Designing a nanobody against the circadian clock protein KaiB

The target is KaiB, a circadian clock protein, from Persicimonas caeni; the sequence shown may be one domain of it.

Target sequence: MSVNVNSASDVSTSSKNLHVAGDTPAGTRPMNKPSDQTLQLRLYVAPNSRASTLARRNLETALDILQPHEADVEVVDVTEHPRRAARDGALVTPLLVRVQPEPRRKVGGTLEDQKSLLAVLSGLS

Starting nanobody sequence: QVQLVESGGGLVQAGGSLRLSCAASGRISSDSAVGWFRQAPGKERDIVAAIAWRNGITYYADSVKGRFTISRDNAKNTVYLQMNSLKPEDTAVYYCNARDRSLEYGIVISSWGQGTQVTVSS

Structure prediction before any mutation:
Amino acid sequence: MSVNVNSASDVSTSSKNLHVAGDTPAGTRPMNKPSDQTLQLRLYVAPNSRASTLARRNLETALDILQPHEADVEVVDVTEHPRRAARDGALVTPLLVRVQPEPRRKVGGTLEDQKSLLAVLSGLS
Amino acid sequence: QVQLVESGGGLVQAGGSLRLSCAASGRISSDSAVGWFRQAPGKERDIVAAIAWRNGITYYADSVKGRFTISRDNAKNTVYLQMNSLKPEDTAVYYCNARDRSLEYGIVISSWGQGTQVTVSS
């Protein structure tokens, strides 16, 4: 039985750094800059699924391209965490959920459209 | 394991062009992305452009779209950044990076070059 171990990715999110990381005066944030926001993602996958394997690889490529300053990325096996998947609306996998930045975005399928994926990850859509 | 060596930086007038090269001295995994980043004094290192090794898909920061072009030569194991219509704001140290992330294993392999200075005078 494959187990999607609860990852340290939630712990690797340096949530306390948002106030310290900015060079801008308090209360002022550059607009539309992905580097100023924590990127929080969940990728819902099913085991032994070619589509889930492709989605994972396409997400990895996009993250390697953008190299966001701070990203919390979690891969969730829906067979191990069915209530959690239902809460996020992951009735069909694979499903990528951008939890942050707001607004929440969901992208289904293999994530083959790299331009759309990069726009979602950079916070522009 | 991959060693990256940048070249092609220098001093150029605004409106001019430069071509940066990044030569890799080892195998670049097909799962890697190779990109150019820049760091101006007092600023964080920011992405400029990147290319996915497997499928050649490119990405550009908004500030350079239409002016810069990233390309690769698989036979020479080299990535290029053609920089046109240069502005003083493009002045920075430009770094080449190769990165391969595995979400399955929680591993990031990242290699950086030494950097090459680009100075754009007005």
């Amino acid at each position: 039985m494959s187990v999607n171990v609860n990852s340290a990715s939630d712990v690797s999110t340096s949530s306390k750094n948002l106030h310290v990381a900015g060079d801008t005066p308090a209360g002022t944030r550059p607009m539309n800059k992905p580097s100023d926001q924590t990127l929080q993602l969940r990728l819902y996958v099913a085991p032994n699924s070619r589509a889930s394997t492709l989605a994972r690889r396409n997400l990895e490529t996009a993250l390697d391209i953008l190299q966001p300053h701070e990203a919390d990325v979690e891969v969730v096996d829906v067979t191990e965490h069915p209530r959690r998947a239902a809460r996020d609306g992951a009735l069909v996998t694979p499903l990528l959920v951008r939890v942050q930045p707001e607004p929440r975005r969901k992208v289904g399928g293999t994530l083959e459209d790299q331009k759309s994926l990069l726009a979602v990850l950079s916070g522009l859509s | 394991q991959v060693q990256l060596v940048e070249s092609g930086g220098g001093l150029v007038q605004a409106g001019g062009s430069l071509r940066l090269s990044c030569a890799a001295s080892g195998r670049i995994s097909s799962d890697s992305a190779v990109g150019w980043f820049r760091q101006a004094p007092g600023k964080e290192r920011d992405i400029v452009a990147a290319i996915a090794w497997r499928n050649g898909i490119t990405y550009y920061a908004d500030s350079v779209k239409g002016r810069f072009t990233i390309s690769r030569d698989n036979a020479k194991n080299t990535v290029y950044l053609q920089m046109n219509s240069l502005k003083p704001e493009d002045t920075a140290v430009y770094y080449c990076n190769a990165r391969d992330r595995s979400l399955e294993y929680g591993i990031v392999i990242s290699s950086w070059g030494q950097g090459t200075q680009v100075t754009v005078s007005s």

The structures and the outcomes below are all computed, not measured, and no experiment has confirmed any of them.

Step 1. True or false: the R to K at position 99 variant binds the target less tightly than the parent sequence does. Residues are counted straight along the chain, and position 99 lies in CDR3, the nanobody's longest and most variable loop.

Result: True; it is predicted to bind less tightly. The parent sequence, here the starting design, stays in place. Arginine and lysine are both long and positively charged, so this is a mild replacement. The model settles on no dependable placement of the binder before or after it, so there are no contacts that could explain the drop.

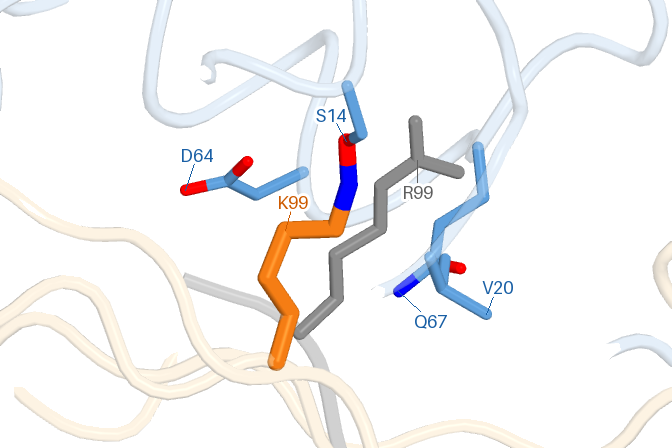
R to K at position 99, with the old side chain in gray, the new one in orange and target residues S14, V20, D64 and Q67 in blue. Throughout, dashed lines are the polar contacts of just the one model drawn; the discussion ignores those that don't recur across predictions.

Step 2. Would N to L at position 97 together with L to N at position 103 be a step backward for this binder? Both positions are in CDR3, and the pair moves a greasy side chain from one end of the loop toward the other.

Result: Yes, binding is predicted to worsen, and the parent sequence is unchanged. Again neither version has a trustworthy placement on KaiB. The two replacements came together, so the loss cannot be assigned to either one.

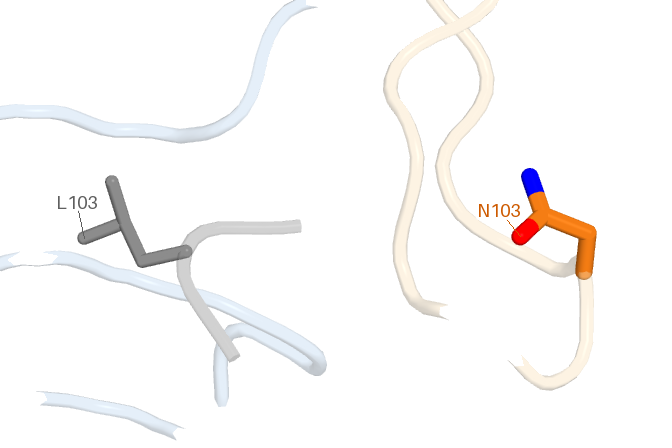
L to N at position 103, with no target residue close enough to be drawn.

Step 3. Indicate whether A to L at position 50 raises, lowers, or preserves binding to the target. Position 50 is in CDR2, and leucine is much bulkier than alanine.

Result: Lowers it, according to the prediction, so alanine stays. The binder's placement is still unsettled with either residue. Extra bulk may be unwelcome here, but no contact is available to support that.

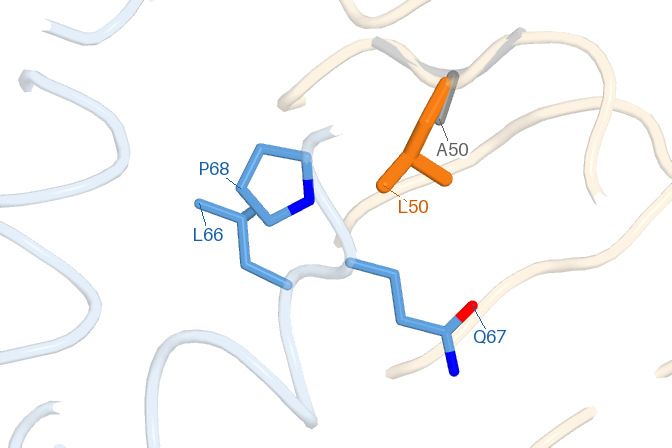
A to L at position 50, with target residues L66, Q67 and P68.

Step 4. True or false: D to S at position 100 strengthens binding to the target. This CDR3 replacement swaps a negatively charged side chain for a small, neutral, polar one.

Result: True, binding is predicted to improve, and by a large margin. The variant with S100 becomes the parent sequence. D100 had no reliable contact to report, whereas S100 comes lightly against the target's D64. A likely reason is charge: an aspartate near D64 would set two negative charges against each other, and serine removes one of them.

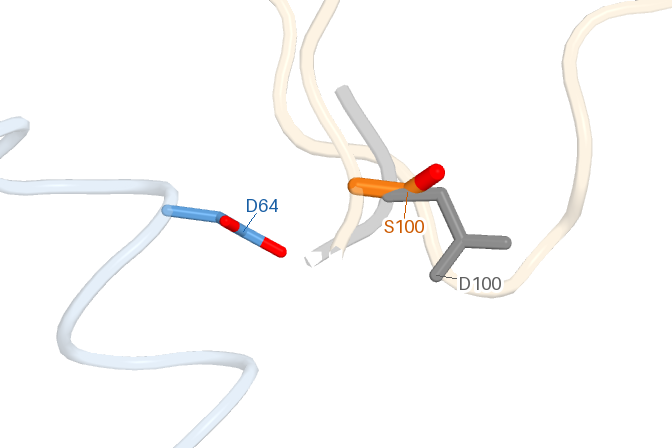
D to S at position 100, with target residue D64.

Step 5. True or false: the variant with S to R at position 100 and S to D at position 110 binds the target less tightly than the parent sequence does. Both positions are in CDR3; one gains a positive charge, the other a negative one.

Result: False; it is predicted to bind more tightly, and both replacements are carried forward. R100 touches D64 only lightly, as S100 did. D110 makes a slight contact with the target's A21, where S110 had no steady partner. The binder also shifts on the target. A positive charge near D64 is plausible chemistry, but the two replacements were made together and their shares cannot be separated.

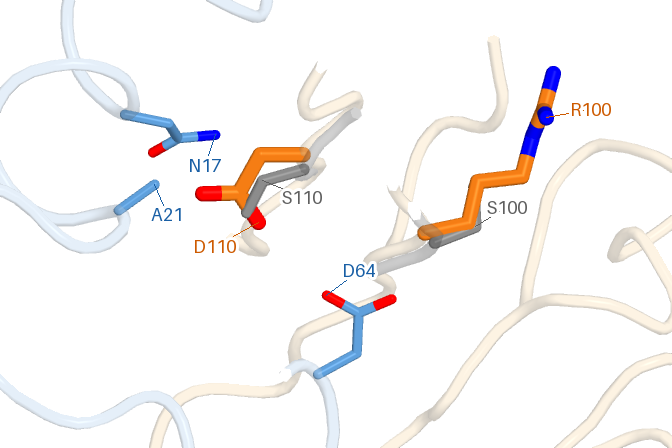
S to R at position 100 and S to D at position 110, with target residues N17, A21 and D64.

Step 6. Would R to K at position 99 be a step backward for this binder, now that the rest of CDR3 has changed?

Result: Yes, binding is predicted to worsen, so R99 stays. In the parent sequence R99 lies against the target's D64 and Q67 and hydrogen-bonds to Q67. K99 keeps all of those contacts, although the binder shifts slightly as a whole. The listed contacts therefore do not explain the loss.

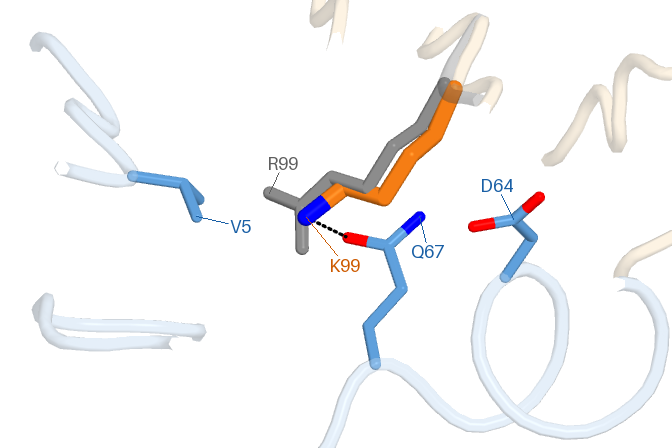
R to K at position 99 in the changed loop, with target residues V5, D64 and Q67.

Step 7. Indicate whether R to D at position 101 raises, lowers, or preserves binding to the target. This replacement, in the middle of CDR3, reverses the charge of the side chain.

Result: Lowers it, with a large predicted loss, and R101 is kept. R101 rests against the target's E60, L63 and D64 and forms a salt bridge with D64, while its backbone hydrogen-bonds to D64 as well. With D101 the model no longer finds a dependable placement. The likely reason is that an aspartate would face the negative charges of E60 and D64, where the arginine was attracted to them.

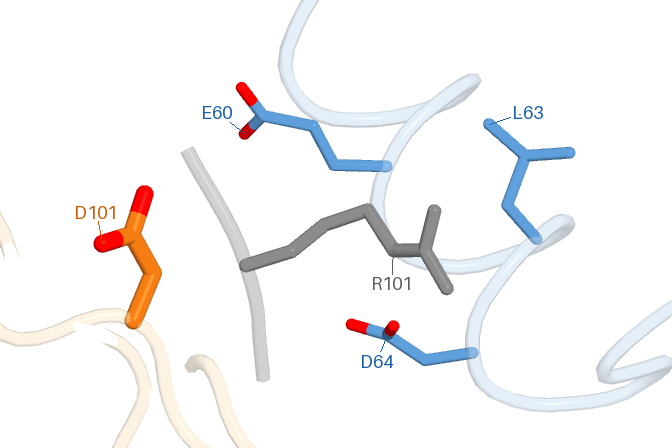
R to D at position 101, with target residues E60, L63 and D64.

Step 8. True or false: E to L at position 104 strengthens binding to the target. Here a charged CDR3 side chain gives way to a nonpolar one of middling size.

Result: True, binding is predicted to improve, and L104 joins the parent sequence. E104 only grazed the target's R56 and E60. L104 lies snugly against R56, and the binder shifts a little. One plausible reason is that the replacement takes a negative charge away from the neighborhood of E60.

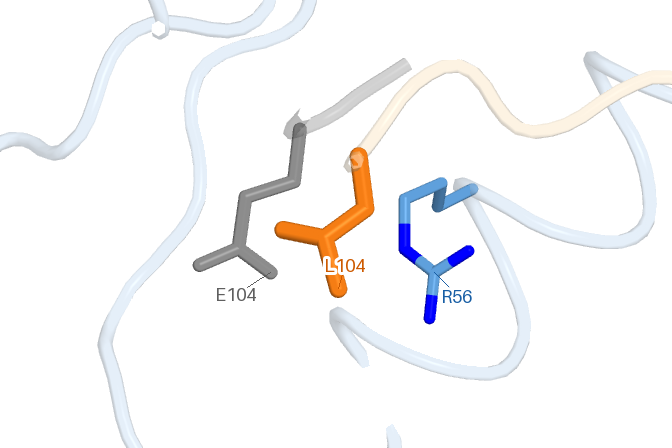
E to L at position 104, with target residue R56.

Step 9. True or false: the variant with Y to K at position 59 and I to V at position 107 binds the target less tightly than the parent sequence does. Position 59 is in CDR2 and position 107 in CDR3.

Result: True, it is predicted to bind far less tightly, and neither replacement is kept. Y59 spreads over three nonpolar target residues, I65, L66 and L118; K59 keeps only I65. Position 107 has no steady contact in either version. As the binder shifts, I47 gains contact with Q67 and A52 with I65, but L103 loses V75. A charged lysine probably suits that greasy patch poorly, though the paired design leaves the share of I107V unknown.

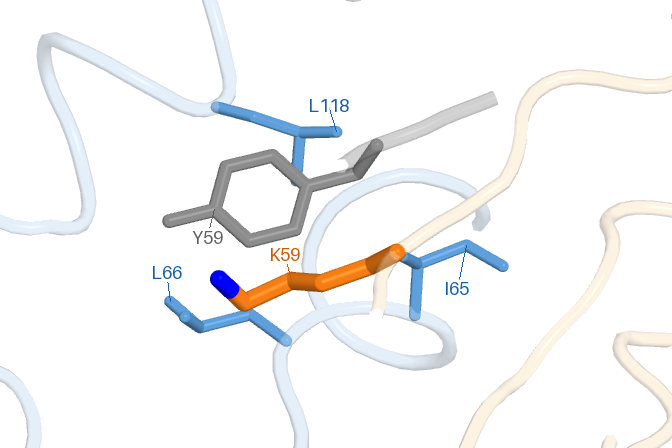
Y to K at position 59, with target residues I65, L66 and L118.

Step 10. Would D to R at position 110 be a step backward for this binder? The replacement reverses a charge near the end of CDR3.

Result: Yes, binding is predicted to worsen greatly, so D110 remains. D110 merely brushes the target's S9, while R110 reaches D23 and forms a salt bridge with it. A52 and I57 also gain contact with I65. Yet the binder shifts, R99 loses its hydrogen bond to Q67, and R101 no longer lies against E60 and D64. The new salt bridge apparently does not repay what is lost elsewhere in the loop.

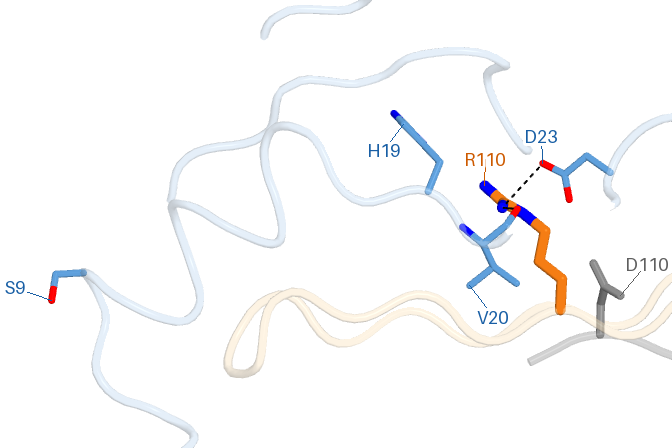
D to R at position 110, with target residues S9, H19, V20 and D23.

Step 11. Indicate whether V to W at position 108 raises, lowers, or preserves binding to the target. Tryptophan is the largest side chain, and this CDR3 position holds a fairly small one.

Result: Lowers it, by a large predicted margin, and V108 stays. V108 has only a slight contact with the target's D23. With W108 the dependable placement is gone altogether. The likely problem is size: the loop may have no room for so large a side chain.

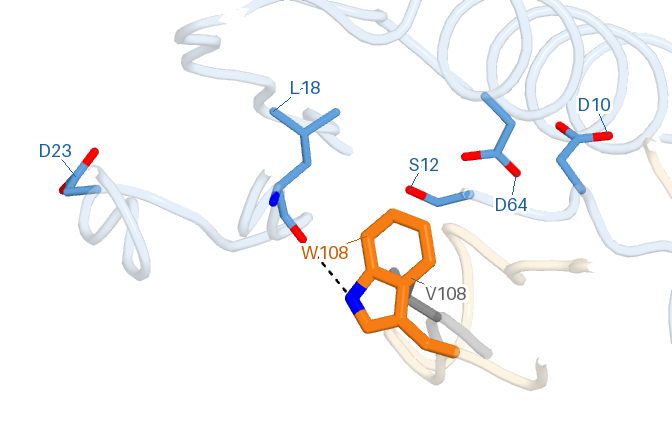
V to W at position 108, with target residues D10, S12, L18, D23 and D64.

Step 12. True or false: I to L at position 107 combined with V to W at position 108 strengthens binding to the target. The leucine is a same-sized neighbor to the tryptophan just described.

Result: False; binding is predicted to get much weaker, and the parent sequence holds. I107 had no steady contact to lose, and the combination again leaves the binder without a reliable placement. Since W108 alone gave a large loss, its bulk is a sufficient suspect; what L107 does by itself is not shown.

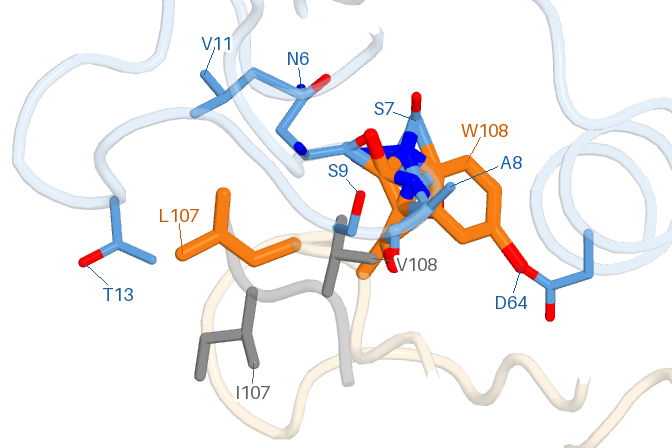
I to L at position 107 and V to W at position 108, with target residues N6, S7, A8, S9, V11, T13 and D64.

Step 13. True or false: the N to K at position 97 variant binds the target less tightly than the parent sequence does. This residue stands at the start of CDR3.

Result: True, it is predicted to bind far less tightly, and N97 is retained. Both N97 and K97 hydrogen-bond to the target's Q67, so the position's own contact survives. The damage appears nearby: as the binder shifts, A33 in CDR1 comes away from I65, and R99 loses its hydrogen bond to Q67. The longer, charged lysine may be pushing its neighbors out of place.

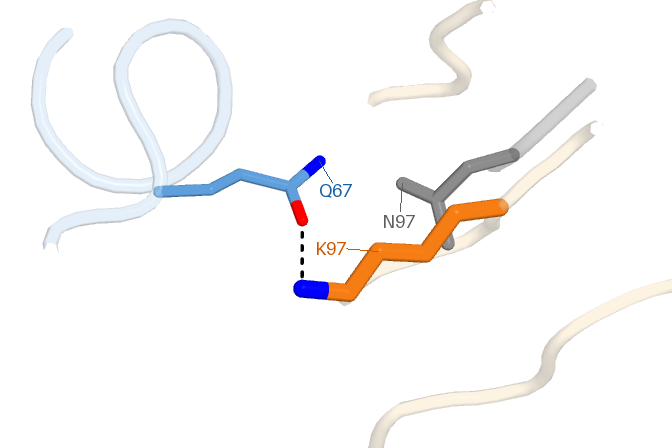
N to K at position 97, with target residue Q67.

Step 14. Would S to V at position 102 be a step backward for this binder? The replacement trades a small polar CDR3 side chain for a branched, nonpolar one.

Result: Yes, a large loss of binding is predicted, and S102 stays. Either residue only skims the target's E60. The telling change is next door, where R101 loses its contacts with E60 and D64 along with its salt bridge to D64. The bulkier valine may disturb the loop enough to displace that arginine.

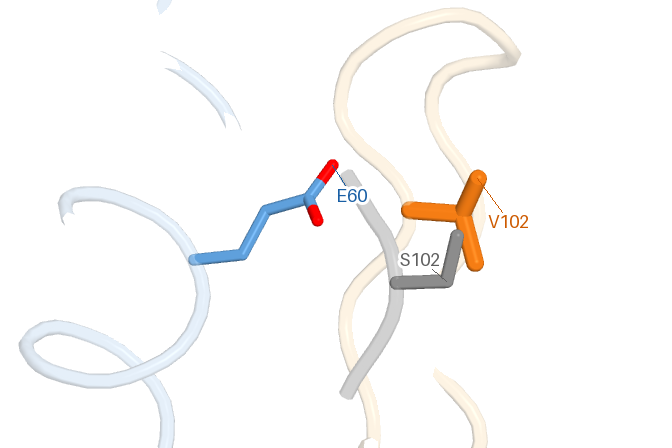
S to V at position 102, with target residue E60.

Step 15. Indicate whether R to K at position 99 and R to K at position 100, made together, raise, lower, or preserve binding to the target. Both positive charges in CDR3 are kept.

Result: They lower it, by a large predicted margin, so both arginines remain. K99 still lies against D64 and Q67 but loses the hydrogen bond to Q67. K100 has the same light touch on D64 that R100 had. Positive charge alone is evidently not enough, perhaps because lysine has fewer groups for hydrogen bonding than arginine. How the loss divides between the two positions is unknown.

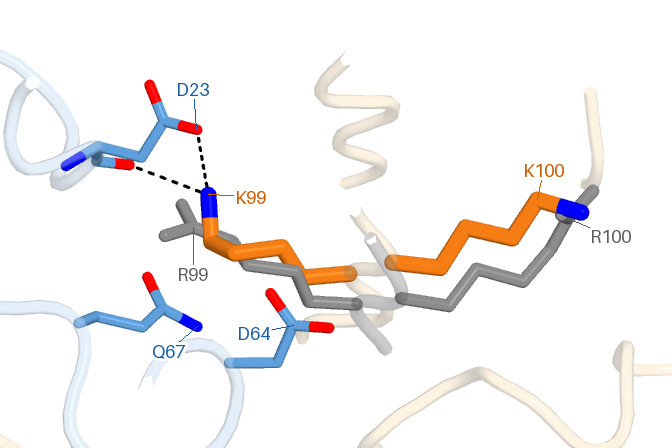
R to K at positions 99 and 100, with target residues D23, D64 and Q67.

Step 16. True or false: R to Y at position 99 strengthens binding to the target. Tyrosine is large and aromatic, and it carries no positive charge.

Result: False; binding is predicted to get much weaker, and R99 stays. The parent arginine has D64 and Q67 as partners, with a hydrogen bond to Q67. With Y99 the binder has no dependable placement. Losing the positive charge beside D64 is a reasonable explanation.

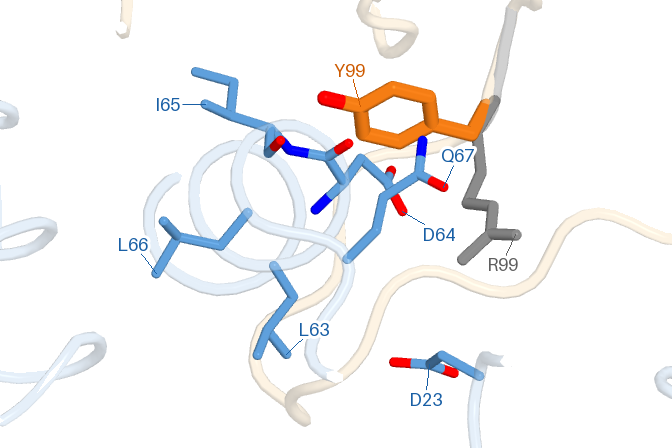
R to Y at position 99, with target residues D23, L63, D64, I65, L66 and Q67.

Step 17. True or false: the Y to F at position 105 variant binds the target less tightly than the parent sequence does. The replacement removes just the hydroxyl group from a CDR3 tyrosine.

Result: False; predicted binding is roughly equal, and with nothing gained, Y105 stays. Neither residue has a steady contact with KaiB, although the binder shifts a little. The hydroxyl seems to matter little here, which fits a side chain that does not engage the target.

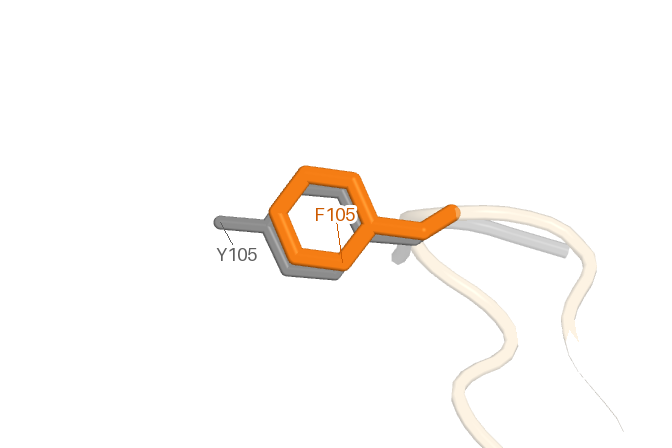
Y to F at position 105, with no target residue close enough to be drawn.

Step 18. Would L to F at position 104 be a step backward for this binder? One nonpolar CDR3 side chain is exchanged for a larger, aromatic one.

Result: Yes, binding is predicted to worsen, and L104 is kept. Both side chains lie against the target's R56, and the binder shifts slightly. The contacts alone do not explain the preference for leucine, though phenylalanine's greater size may be part of it.

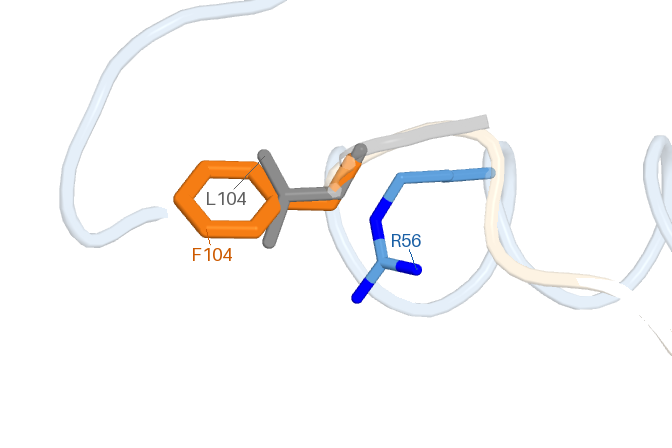
L to F at position 104, with target residue R56.

The best design overall is the starting nanobody with three replacements, all in CDR3: D to R at position 100, E to L at position 104 and S to D at position 110. It is predicted to bind far better than the starting design, with a confidently modelled interface.

Final nanobody sequence: QVQLVESGGGLVQAGGSLRLSCAASGRISSDSAVGWFRQAPGKERDIVAAIAWRNGITYYADSVKGRFTISRDNAKNTVYLQMNSLKPEDTAVYYCNARRRSLLYGIVIDSWGQGTQVTVSS

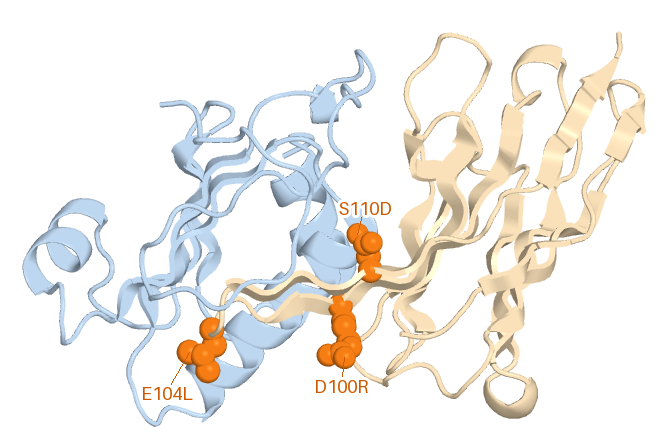
The whole final complex, with the target in pale blue, the binder in pale orange and the side chains that differ from the start as orange spheres.

What does this target want from a binder? The predictions favor a CDR3 that brings positive charge to the acidic residues of KaiB. R101 is the center of this: it forms salt bridges with D23 and D64 and lies against E60 and L63. Reversing its charge is predicted to be very costly. R99 serves D64 and Q67, and neither lysine nor tyrosine matches it there. At position 100, aspartate is the residue to avoid; arginine is in the best design, though it arrived together with D110.

The predictions also favor nonpolar side chains where KaiB is nonpolar. L103 sits among R56, L59, E60, L63, V73 and V75, and its backbone hydrogen-bonds to E60. Its one replacement, by asparagine, was paired with another and tried before the placement was settled, so its importance is inferred mainly from these contacts. Y59 covers I65, L66 and L118, with A33, I47 and A50 also against I65; lysine at 59 looks unsuitable, with the doubt that it was tested alongside a second replacement. At position 104, leucine is preferred to both glutamate and phenylalanine.

Finally, the predictions advise care with residues that touch the target little. N97 should stay a small polar residue rather than lysine, S102 should not become valine, and V108 should not become tryptophan. At position 110, arginine gains a salt bridge yet loses overall. A replacement is best judged by what it does to the whole loop, especially to R99 and R101, and not only by the new contact it makes.